# Reading a Helical Binder Against RsfS, One Mutation at a Time

The target is the ribosomal silencing factor RsfS from Gammaproteobacteria, a protein that keeps the two ribosomal subunits from joining. Its binding site sets a mixed chemical problem. Much of the surface is greasy: Trp77, Leu79 and Ile86 on strands, Leu97, Phe98, Leu100, Leu103 and Trp104 on helices, and Met33 on a loop. Acids are set among these residues: Glu70, Asp81 and Glu93. A binder has to cover the grease while giving the acids suitable partners.

Target sequence: MQGTQLVEFITEQLEDMKAKDIVVLDVAKLSPMADKIIVCTGTSSRHCRAVANSLLVEAKKAQMPPLGIEGLKEGGWVLLDMNEIIVHVMDQEHRDLFRLEQLWGGDSKHLNN

The binder is a 64-residue helical miniprotein.

Starting binder sequence: SIEEIIQLIGDARVFLQEGVLQLKRVLRAVKGVSPEAAELVEKAIEKTRESYREVKKIYEKVKQ

Predicted complex (target, then binder):
């Protein structure tokens, strides 16, 4: 499974687990590691871990186990390496503070002065 | 501005976290080929984790 099908698979799992603010960013021209970043928000560290674990379990069932997971124990910001897609599951504090949309997909209106 | 500094800190943490993921891909590739290489990769992963955990401390100092 790859491309649009993989995006739909991941986003469906995130929605099923009640993750909020799901955003898909096209980073193929910006990142050597992935074609897309999917970011979502959990309501707590425990919810973030549950979302990440559910995605892990369902991906294994679909014979697409993540290549790696980082941050699962702590839970407030979990990354899943889904090969062409990196999934970020962040609690609200991290999501609000570290705006990945500005890093990867948004207009780069940083101060130049 | 403080907001721009916070964003730079977050960007640095993201790149380091992604570096750990890339090193885990390396680990998968060398495991079963060279135990010595795998051990070195595991050490590199831990050093990279230490780095991105320190980035959090930088944020906490700037936030004060």
């Amino acid at each position: 499974m790859q491309g649009t099908q993989l995006v739909e698979f991941i986003t469906e799992q995130l929605e099923d687990m009640k993750a909020k603010d799901i955003v898909v960013l096209d980073v193929a021209k910006l990142s050597p590691m992935a074609d897309k970043i999917i970011v979502c928000t959990g309501t707590s560290s425990r919810h973030c871990r549950a979302v990440a674990n559910s995605l892990l379990v369902e991906a294994k069932k679909a014979q697409m186990p993540p290549l790696g997971i980082e941050g699962l124990k702590e839970g407030g910001w979990v990354l899943l390496d889904m090969n062409e897609i990196i999934v970020h599951v962040m609690d609200q504090e991290h999501r609000d503070l570290f705006r990945l949309e500005q890093l990867w997909g948004g207009d780069s209106k940083h101060l130049n002065n | 501005s403080i907001e721009e500094i916070i964003q730079l800190i977050g960007d640095a943490r993201v790149f380091l976290q992604e570096g750990v993921l890339q090193l885990k891909r390396v680990l998968r590739a060398v495991k079963g080929v060279s135990p010595e290489a795998a051990e070195l990769v595991e050490k590199a992963i831990e050093k990279t984790r230490e780095s991105y955990r320190e980035v959090k401390k930088i944020y906490e100092k700037v936030k004060q």

In the starting model, binder helix 1 supplies most of the contacts. Binder Leu21 sits among target Met33, Gly68, Ile69, Leu79, Asp81 and Ile86. Binder Lys24 and Arg25 form salt bridges with target Glu70 and Asp81. From helix 2, binder Arg49 and Tyr52 reach target Glu70, and Tyr59 lies against Leu97 and Phe98.

Structures and outcomes here are both computed: each label rests on predicted interface scores, not on measured binding.

## 1. Aspartate in place of Glu18

Q: Glu18 is on binder helix 1. What happens if its side chain is shortened but keeps its negative charge?

A: The mutation is computed to be unfavorable, so the parent sequence stays as it is. Glu18 lies against target Met33 in the parent, while the variant gives no dependable placement for Asp18. The shorter side chain may simply reach less far.

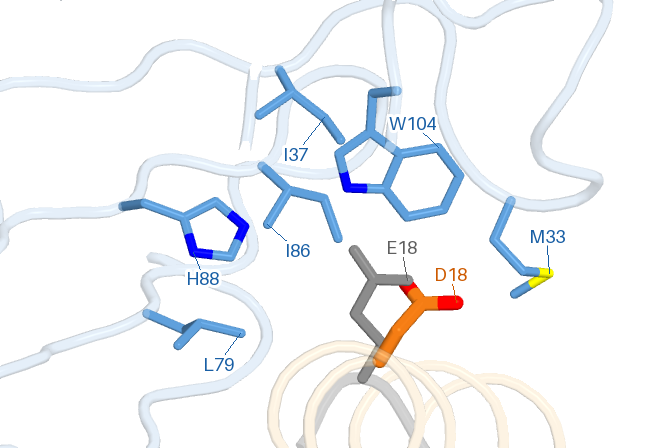
Aspartate in place of Glu18, with the old side chain gray, the new one orange and target residues Met33, Ile37, Leu79, Ile86, His88 and Trp104 blue. In every panel, a dashed line is a polar contact in that particular model; the description keeps to bonds found in a majority of the models.

## 2. Methionine in place of Arg28

Q: Arg28 sits toward the end of binder helix 1. Can an uncharged, greasy side chain replace it?

A: This variant is predicted to bind much more weakly, and the parent sequence is kept. Arg28 rests on target Leu67; no trustworthy pose is available for Met28. Losing the positive charge may matter, though a single contact with a leucine doesn't explain so large a drop.

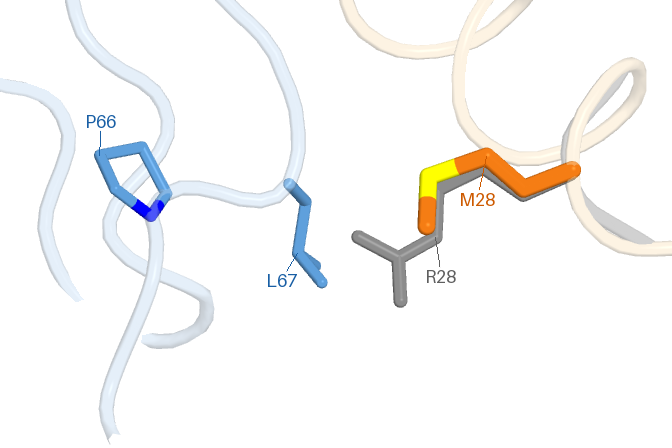
Methionine in place of Arg28, laid onto the earlier design's pose, with target residues Pro66 and Leu67.

## 3. Tryptophan in place of Leu21

Q: Leu21 is in the middle of binder helix 1. What does a much larger aromatic side chain do there?

A: The mutation is computed to be strongly unfavorable and isn't carried forward. Leu21 touches six target residues: Met33, Gly68, Ile69, Leu79, Asp81 and Ile86. With Trp21 the model can't settle the interface reliably, perhaps because the side chain is too bulky for the space leucine fills.

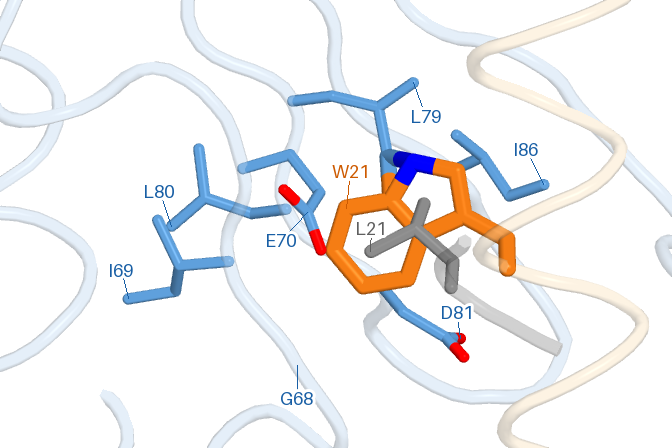
Tryptophan in place of Leu21, with target residues Gly68, Ile69, Glu70, Leu79, Leu80, Asp81 and Ile86.

## 4. Valine in place of Leu21

Q: At the same position, what if the side chain stays greasy but becomes smaller?

A: The variant is predicted to bind more weakly, and Leu21 remains in the parent sequence. Leucine's contacts with target Met33, Gly68, Ile69, Leu79, Asp81 and Ile86 have no reliable counterpart for Val21. A smaller side chain probably fills less of this greasy site.

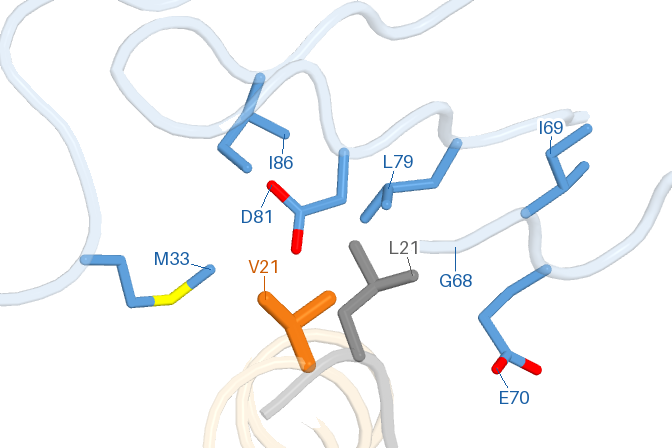
Valine in place of Leu21, with target residues Met33, Gly68, Ile69, Glu70, Leu79, Asp81 and Ile86.

## 5. Asparagine in place of Phe15

Q: Phe15 is on binder helix 1. What does trading its aromatic ring for a small polar side chain do?

A: The mutation is computed to be neutral, and the parent sequence is unchanged. Phe15 covers target Leu103 and Trp104, whereas Asn15 keeps no steady contact with the target. Nearby, binder Val14 moves from target Leu103 to Trp104. The ring's packing seems to add little to the prediction.

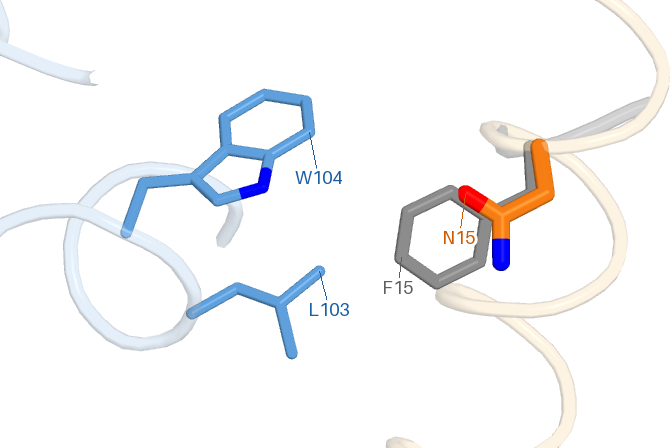
Asparagine in place of Phe15, with target residues Leu103 and Trp104.

## 6. Serine in place of Gln7

Q: Gln7 lies near the start of binder helix 1. Does a shorter polar side chain serve as well?

A: No: the variant is predicted to bind more weakly, so Gln7 stays. In the parent, Gln7 only grazes target Leu97, Arg99 and Gln102, and the pose with Ser7 is too uncertain to read. Serine's shorter reach is a possible cause, but such light contacts explain the result only in part.

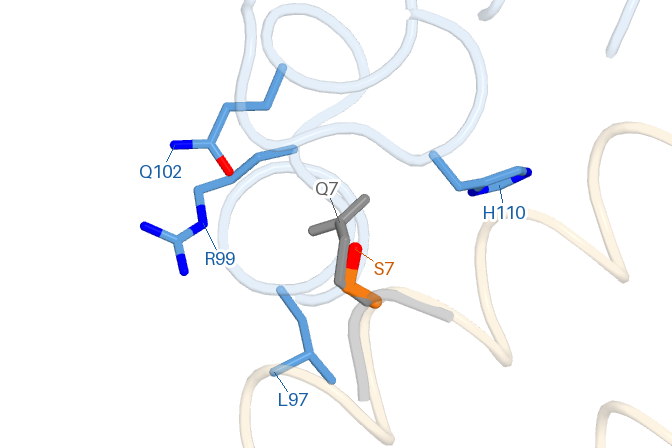
Serine in place of Gln7, with target residues Leu97, Arg99, Gln102 and His110.

## 7. Tryptophan in place of Asp11

Q: Asp11 is on binder helix 1. What if this small acid becomes a large aromatic residue?

A: The mutation is computed to be strongly favorable, and it enters the parent sequence. Asp11 touches only target Leu103. Trp11 covers Gln102 and Leu103 and hydrogen-bonds to the backbone of target Phe98. Binder Gln7 also gains a hydrogen bond to the backbone of target Leu97, while binder Val14 loses Leu103. A broad aromatic side chain plausibly suits this largely greasy patch better than a charged one.

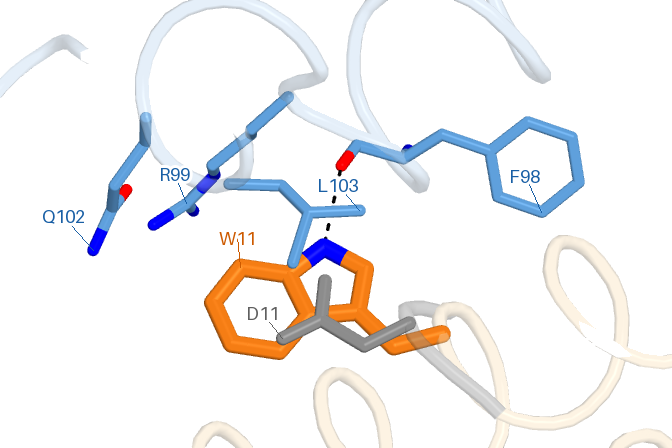
Tryptophan in place of Asp11, with target residues Phe98, Arg99, Gln102 and Leu103.

## 8. Leucine in place of Trp11

Q: With Trp11 now in the parent sequence, is a smaller greasy side chain enough?

A: The variant is predicted to bind more weakly, so Trp11 stays. Leu11 packs against target Leu103 and Trp104, but the hydrogen bond to the backbone of Phe98 and the contact with Gln102 are gone. Neighbors shift too: binder Ile6 picks up Leu97, Gln7 bonds to Gln102 instead of the Leu97 backbone, Arg13 exchanges Phe98 for Trp77, and Val14 leaves Phe98. Greasiness alone appears not to replace what tryptophan offers.

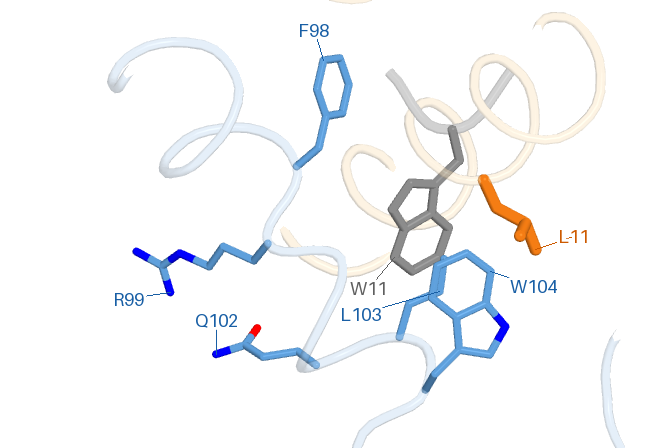
Leucine in place of Trp11, with target residues Phe98, Arg99, Gln102, Leu103 and Trp104.

## 9. Methionine in place of Leu21

Q: Can a longer, more flexible greasy side chain stand in for Leu21?

A: It is computed to be strongly unfavorable, and the parent sequence keeps leucine. Met21 still meets target Met33, Leu79, Asp81 and Ile86, and it adds Leu80 while losing Gly68 and Ile69. With so much contact retained, the list alone doesn't account for the size of the loss; leucine's shape may fit better.

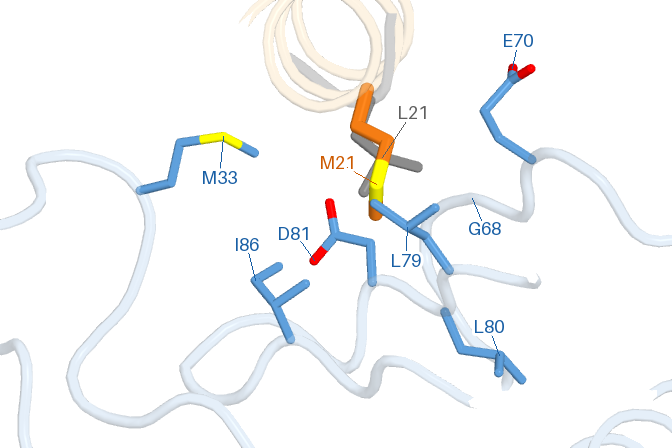
Methionine in place of Leu21, with target residues Met33, Gly68, Glu70, Leu79, Leu80, Asp81 and Ile86.

## 10. Aspartate in place of Glu18, with Trp11 present

Q: How does the shorter acid fare at position 18 in the updated parent sequence?

A: This variant is predicted to bind much more weakly and is set aside. Here Glu18 makes only light contact with target Met33, Ile37, Leu79, His88 and Trp104, and Asp18 has no pose worth interpreting. Reduced reach again fits the direction, though not obviously the size, of the change.

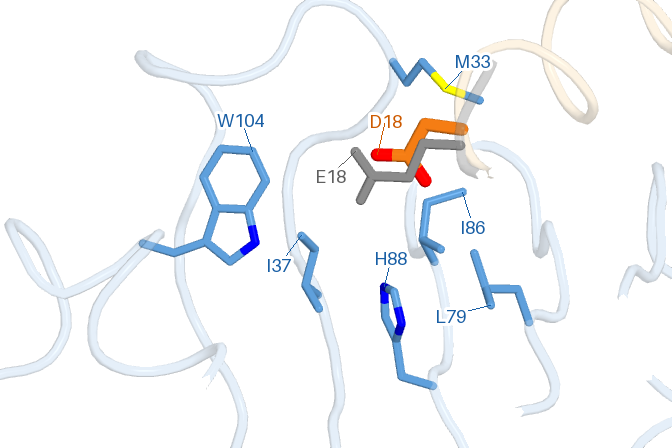
Aspartate in place of Glu18 in the updated parent, with target residues Met33, Ile37, Leu79, Ile86, His88 and Trp104.

## 11. Serine in place of Leu21

Q: What if position 21 becomes both small and polar?

A: The mutation is computed to be strongly unfavorable; Leu21 stays. The parent's leucine contacts target Met33, Gly68, Ile69, Leu79, Asp81 and Ile86, and no firm arrangement emerges for Ser21. A small polar side chain is likely a poor substitute among so many greasy neighbors.

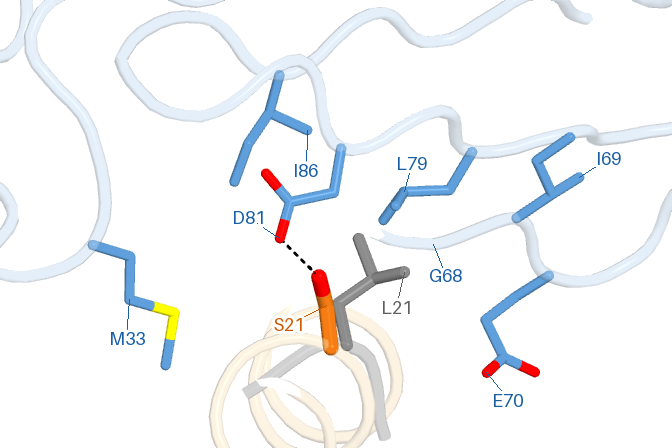
Serine in place of Leu21, with target residues Met33, Gly68, Ile69, Glu70, Leu79, Asp81 and Ile86.

## 12. Valine in place of Ile6

Q: Ile6 is near the start of binder helix 1. Does trimming it slightly change anything?

A: The variant is predicted to bind about as well as the parent sequence, which is retained. Ile6 and Val6 alike make only marginal contact with target Leu97. Two similar greasy side chains at the fringe of the interface would be expected to behave alike.

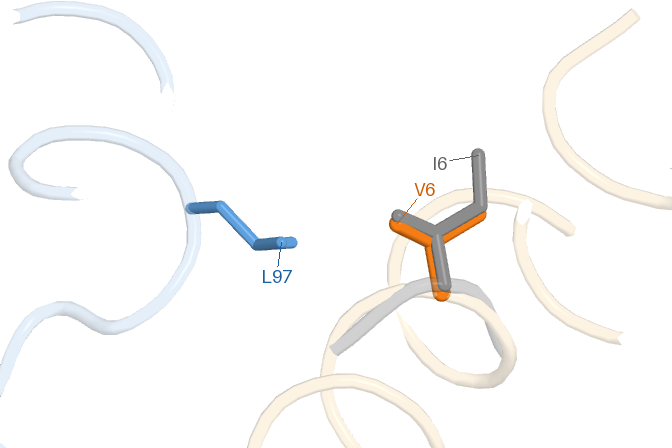
Valine in place of Ile6, with target residue Leu97.

## 13. Leucine in place of Val20

Q: Val20 neighbors Leu21 on binder helix 1. Is there any benefit in a slightly larger greasy side chain?

A: The mutation is computed to be strongly unfavorable, so valine remains. Val20 packs against target Glu70, but the Leu20 model is too unsure to show what replaces that contact. The added bulk may be hard to accommodate; the contacts don't settle the matter.

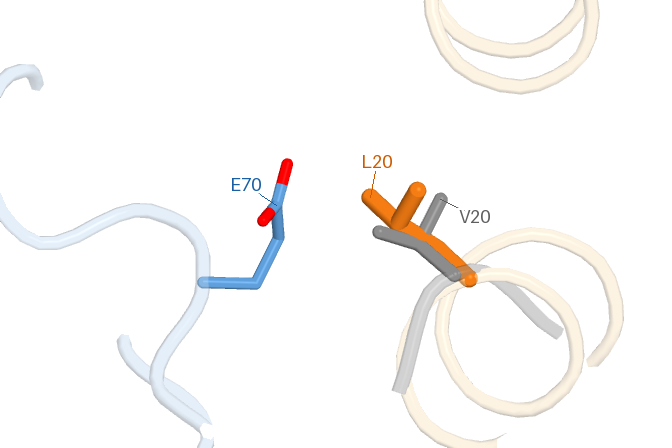
Leucine in place of Val20, laid onto the earlier design's pose, with target residue Glu70.

## 14. Methionine in place of Arg13

Q: Arg13 is on binder helix 1. What if its charge gives way to a flexible greasy side chain?

A: The variant is predicted to bind more tightly, and Met13 joins Trp11 in the parent sequence. Arg13 packs on target Phe98; Met13 covers both Leu97 and Phe98. Binder Tyr59 gains a hydrogen bond to target Glu93, although binder Glu60 now sits near that same acid, and Leu21 loses Gly68. An uncharged side chain plausibly suits the greasy Leu97 and Phe98 pair.

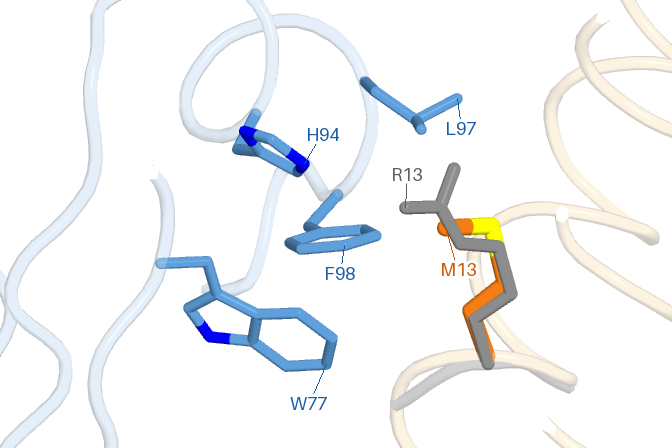
Methionine in place of Arg13, with target residues Trp77, His94, Leu97 and Phe98.

## 15. Tyrosine in place of Leu21

Q: Does an aromatic ring carrying a polar group work at position 21?

A: It is predicted to bind much more weakly, and the parent sequence stands. Leu21 now packs on target Leu79, Asp81 and Ile86, while Tyr21 yields no clear binding pose. The larger, partly polar side chain may not fit where leucine does.

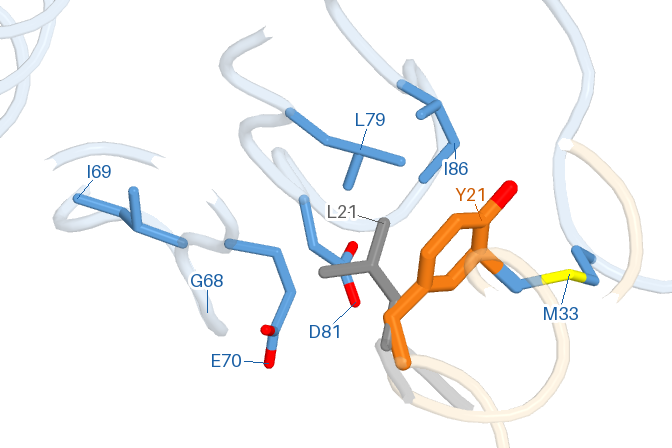
Tyrosine in place of Leu21, with target residues Met33, Gly68, Ile69, Glu70, Leu79, Asp81 and Ile86.

## 16. Asparagine in place of Lys63

Q: Lys63 is near the end of binder helix 2. What follows from removing its positive charge?

A: The mutation is computed to make no real difference, and Lys63 is kept. Its salt bridge with target Glu93 disappears, and Asn63 finds no lasting partner. Binder Glu60 also no longer crowds Glu93 with like charge, which may offset the loss.

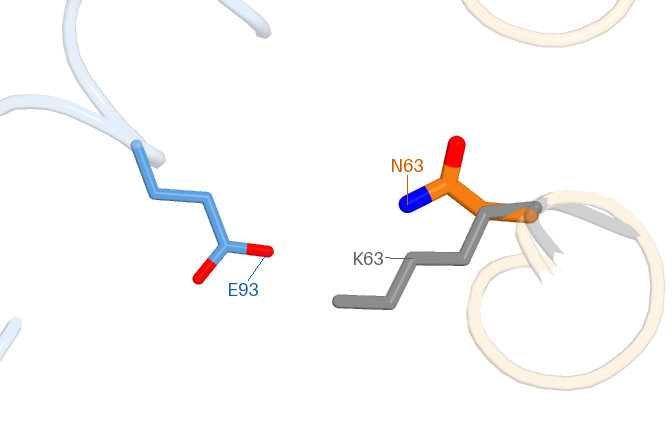
Asparagine in place of Lys63, with target residue Glu93.

## 17. Glycine in place of Leu21

Q: What remains if position 21 has no side chain beyond a hydrogen?

A: The variant is computed to be strongly unfavorable and goes no further. Packing on target Leu79 and Ile86 vanishes, leaving a faint touch on Asp81. Binder Glu18 gains Met33 and Arg25 gains Asn83, but Met13 loses Leu97, Gln17 loses Leu79 and Arg25 loses Met33. Removing the greasy side chain probably leaves this part of the site poorly filled.

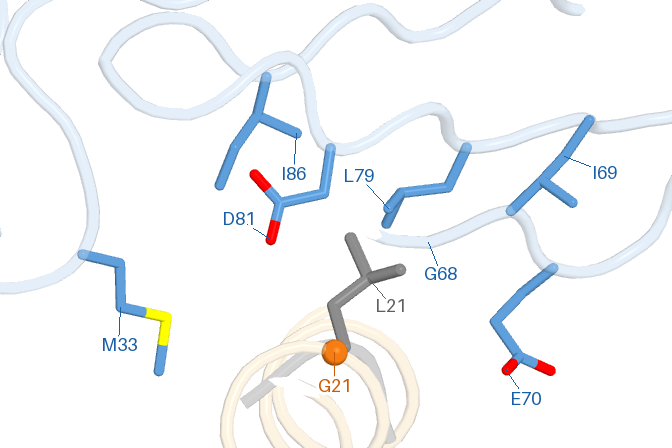
Glycine in place of Leu21, with target residues Met33, Gly68, Ile69, Glu70, Leu79, Asp81 and Ile86.

## 18. Glutamine in place of Glu18

Q: What if position 18 keeps its length but loses its charge?

A: The mutation is computed to be neutral, and the parent sequence keeps Glu18. Gln18 retains the light contacts with target Met33, Ile37, His88 and Trp104, losing only Leu79. The negative charge itself seems to matter little here.

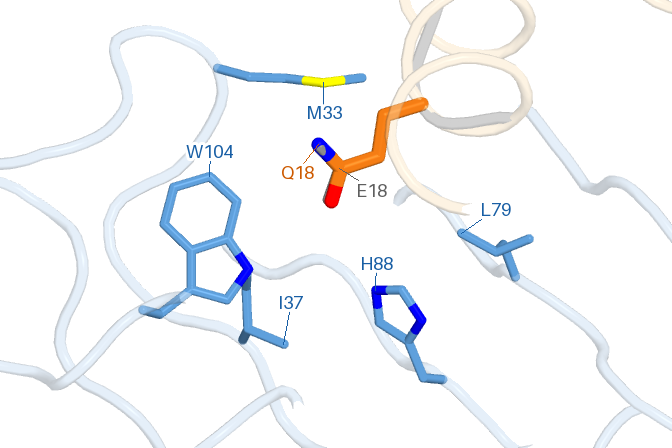
Glutamine in place of Glu18, with target residues Met33, Ile37, Leu79, His88 and Trp104.

## 19. Glycine in place of Gln17

Q: Gln17 is on binder helix 1. What does removing its side chain do?

A: The variant is predicted to bind more tightly, and Gly17 enters the parent sequence. The contacts don't explain why. Gln17 packs on target Trp77 and Leu79, which Gly17 just brushes; binder Val14 also loses Trp77, and Arg25 loses Leu67. Glycine usually makes a helix less stable, so this result deserves extra caution.

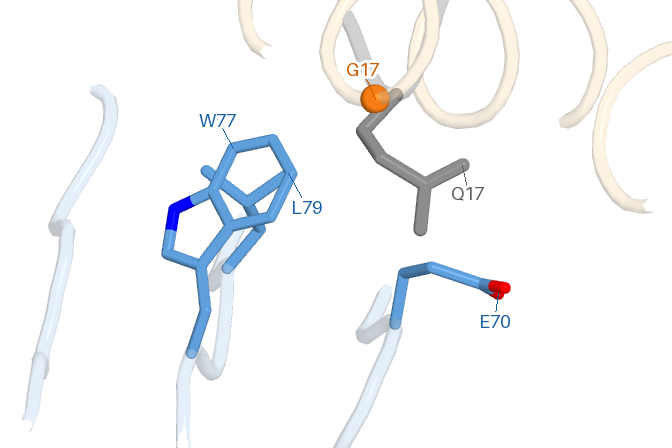
Glycine in place of Gln17, with target residues Glu70, Trp77 and Leu79.

## The final design

The overall best design carries Trp11, Met13 and Gly17, and is predicted to bind much more tightly than the starting design.

Final binder sequence: SIEEIIQLIGWAMVFLGEGVLQLKRVLRAVKGVSPEAAELVEKAIEKTRESYREVKKIYEKVKQ

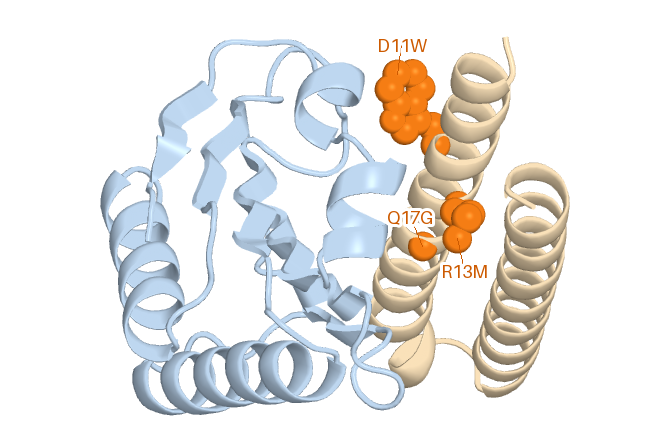
The whole final complex, with the target pale blue, the binder pale orange and the side chains that differ from the start shown as orange spheres.

## What this target wants from a binder

The predictions favor a greasy, well-fitted helix 1 with charges placed beside the target's acids. Position 21 is the most demanding: leucine outperforms every replacement tried, whether larger, smaller, more flexible or polar. Position 11 favors tryptophan, which meets target Phe98, Gln102 and Leu103; leucine is weaker there, and the original aspartate much weaker. Position 13 favors methionine over arginine beside target Leu97 and Phe98.

Length seems to count at position 18, where glutamate and glutamine are equivalent but aspartate is worse. The predictions also favor glutamine over serine at position 7, valine over leucine at 20, and arginine over methionine at 28, each on the strength of one comparison. Glycine at 17 is favored for reasons the contacts leave open.

Positions 6, 15 and 63 tolerate the single changes tried. Binder Lys24, Arg25 and Arg49 pair with target Glu70 and Asp81 in the final model, which makes sense for opposite charges, but no variant tests them.

The things to avoid, then, are disturbing Leu21, shortening position 18, and assuming that more contacts always mean a better prediction. Whether any of these designs really binds remains unknown.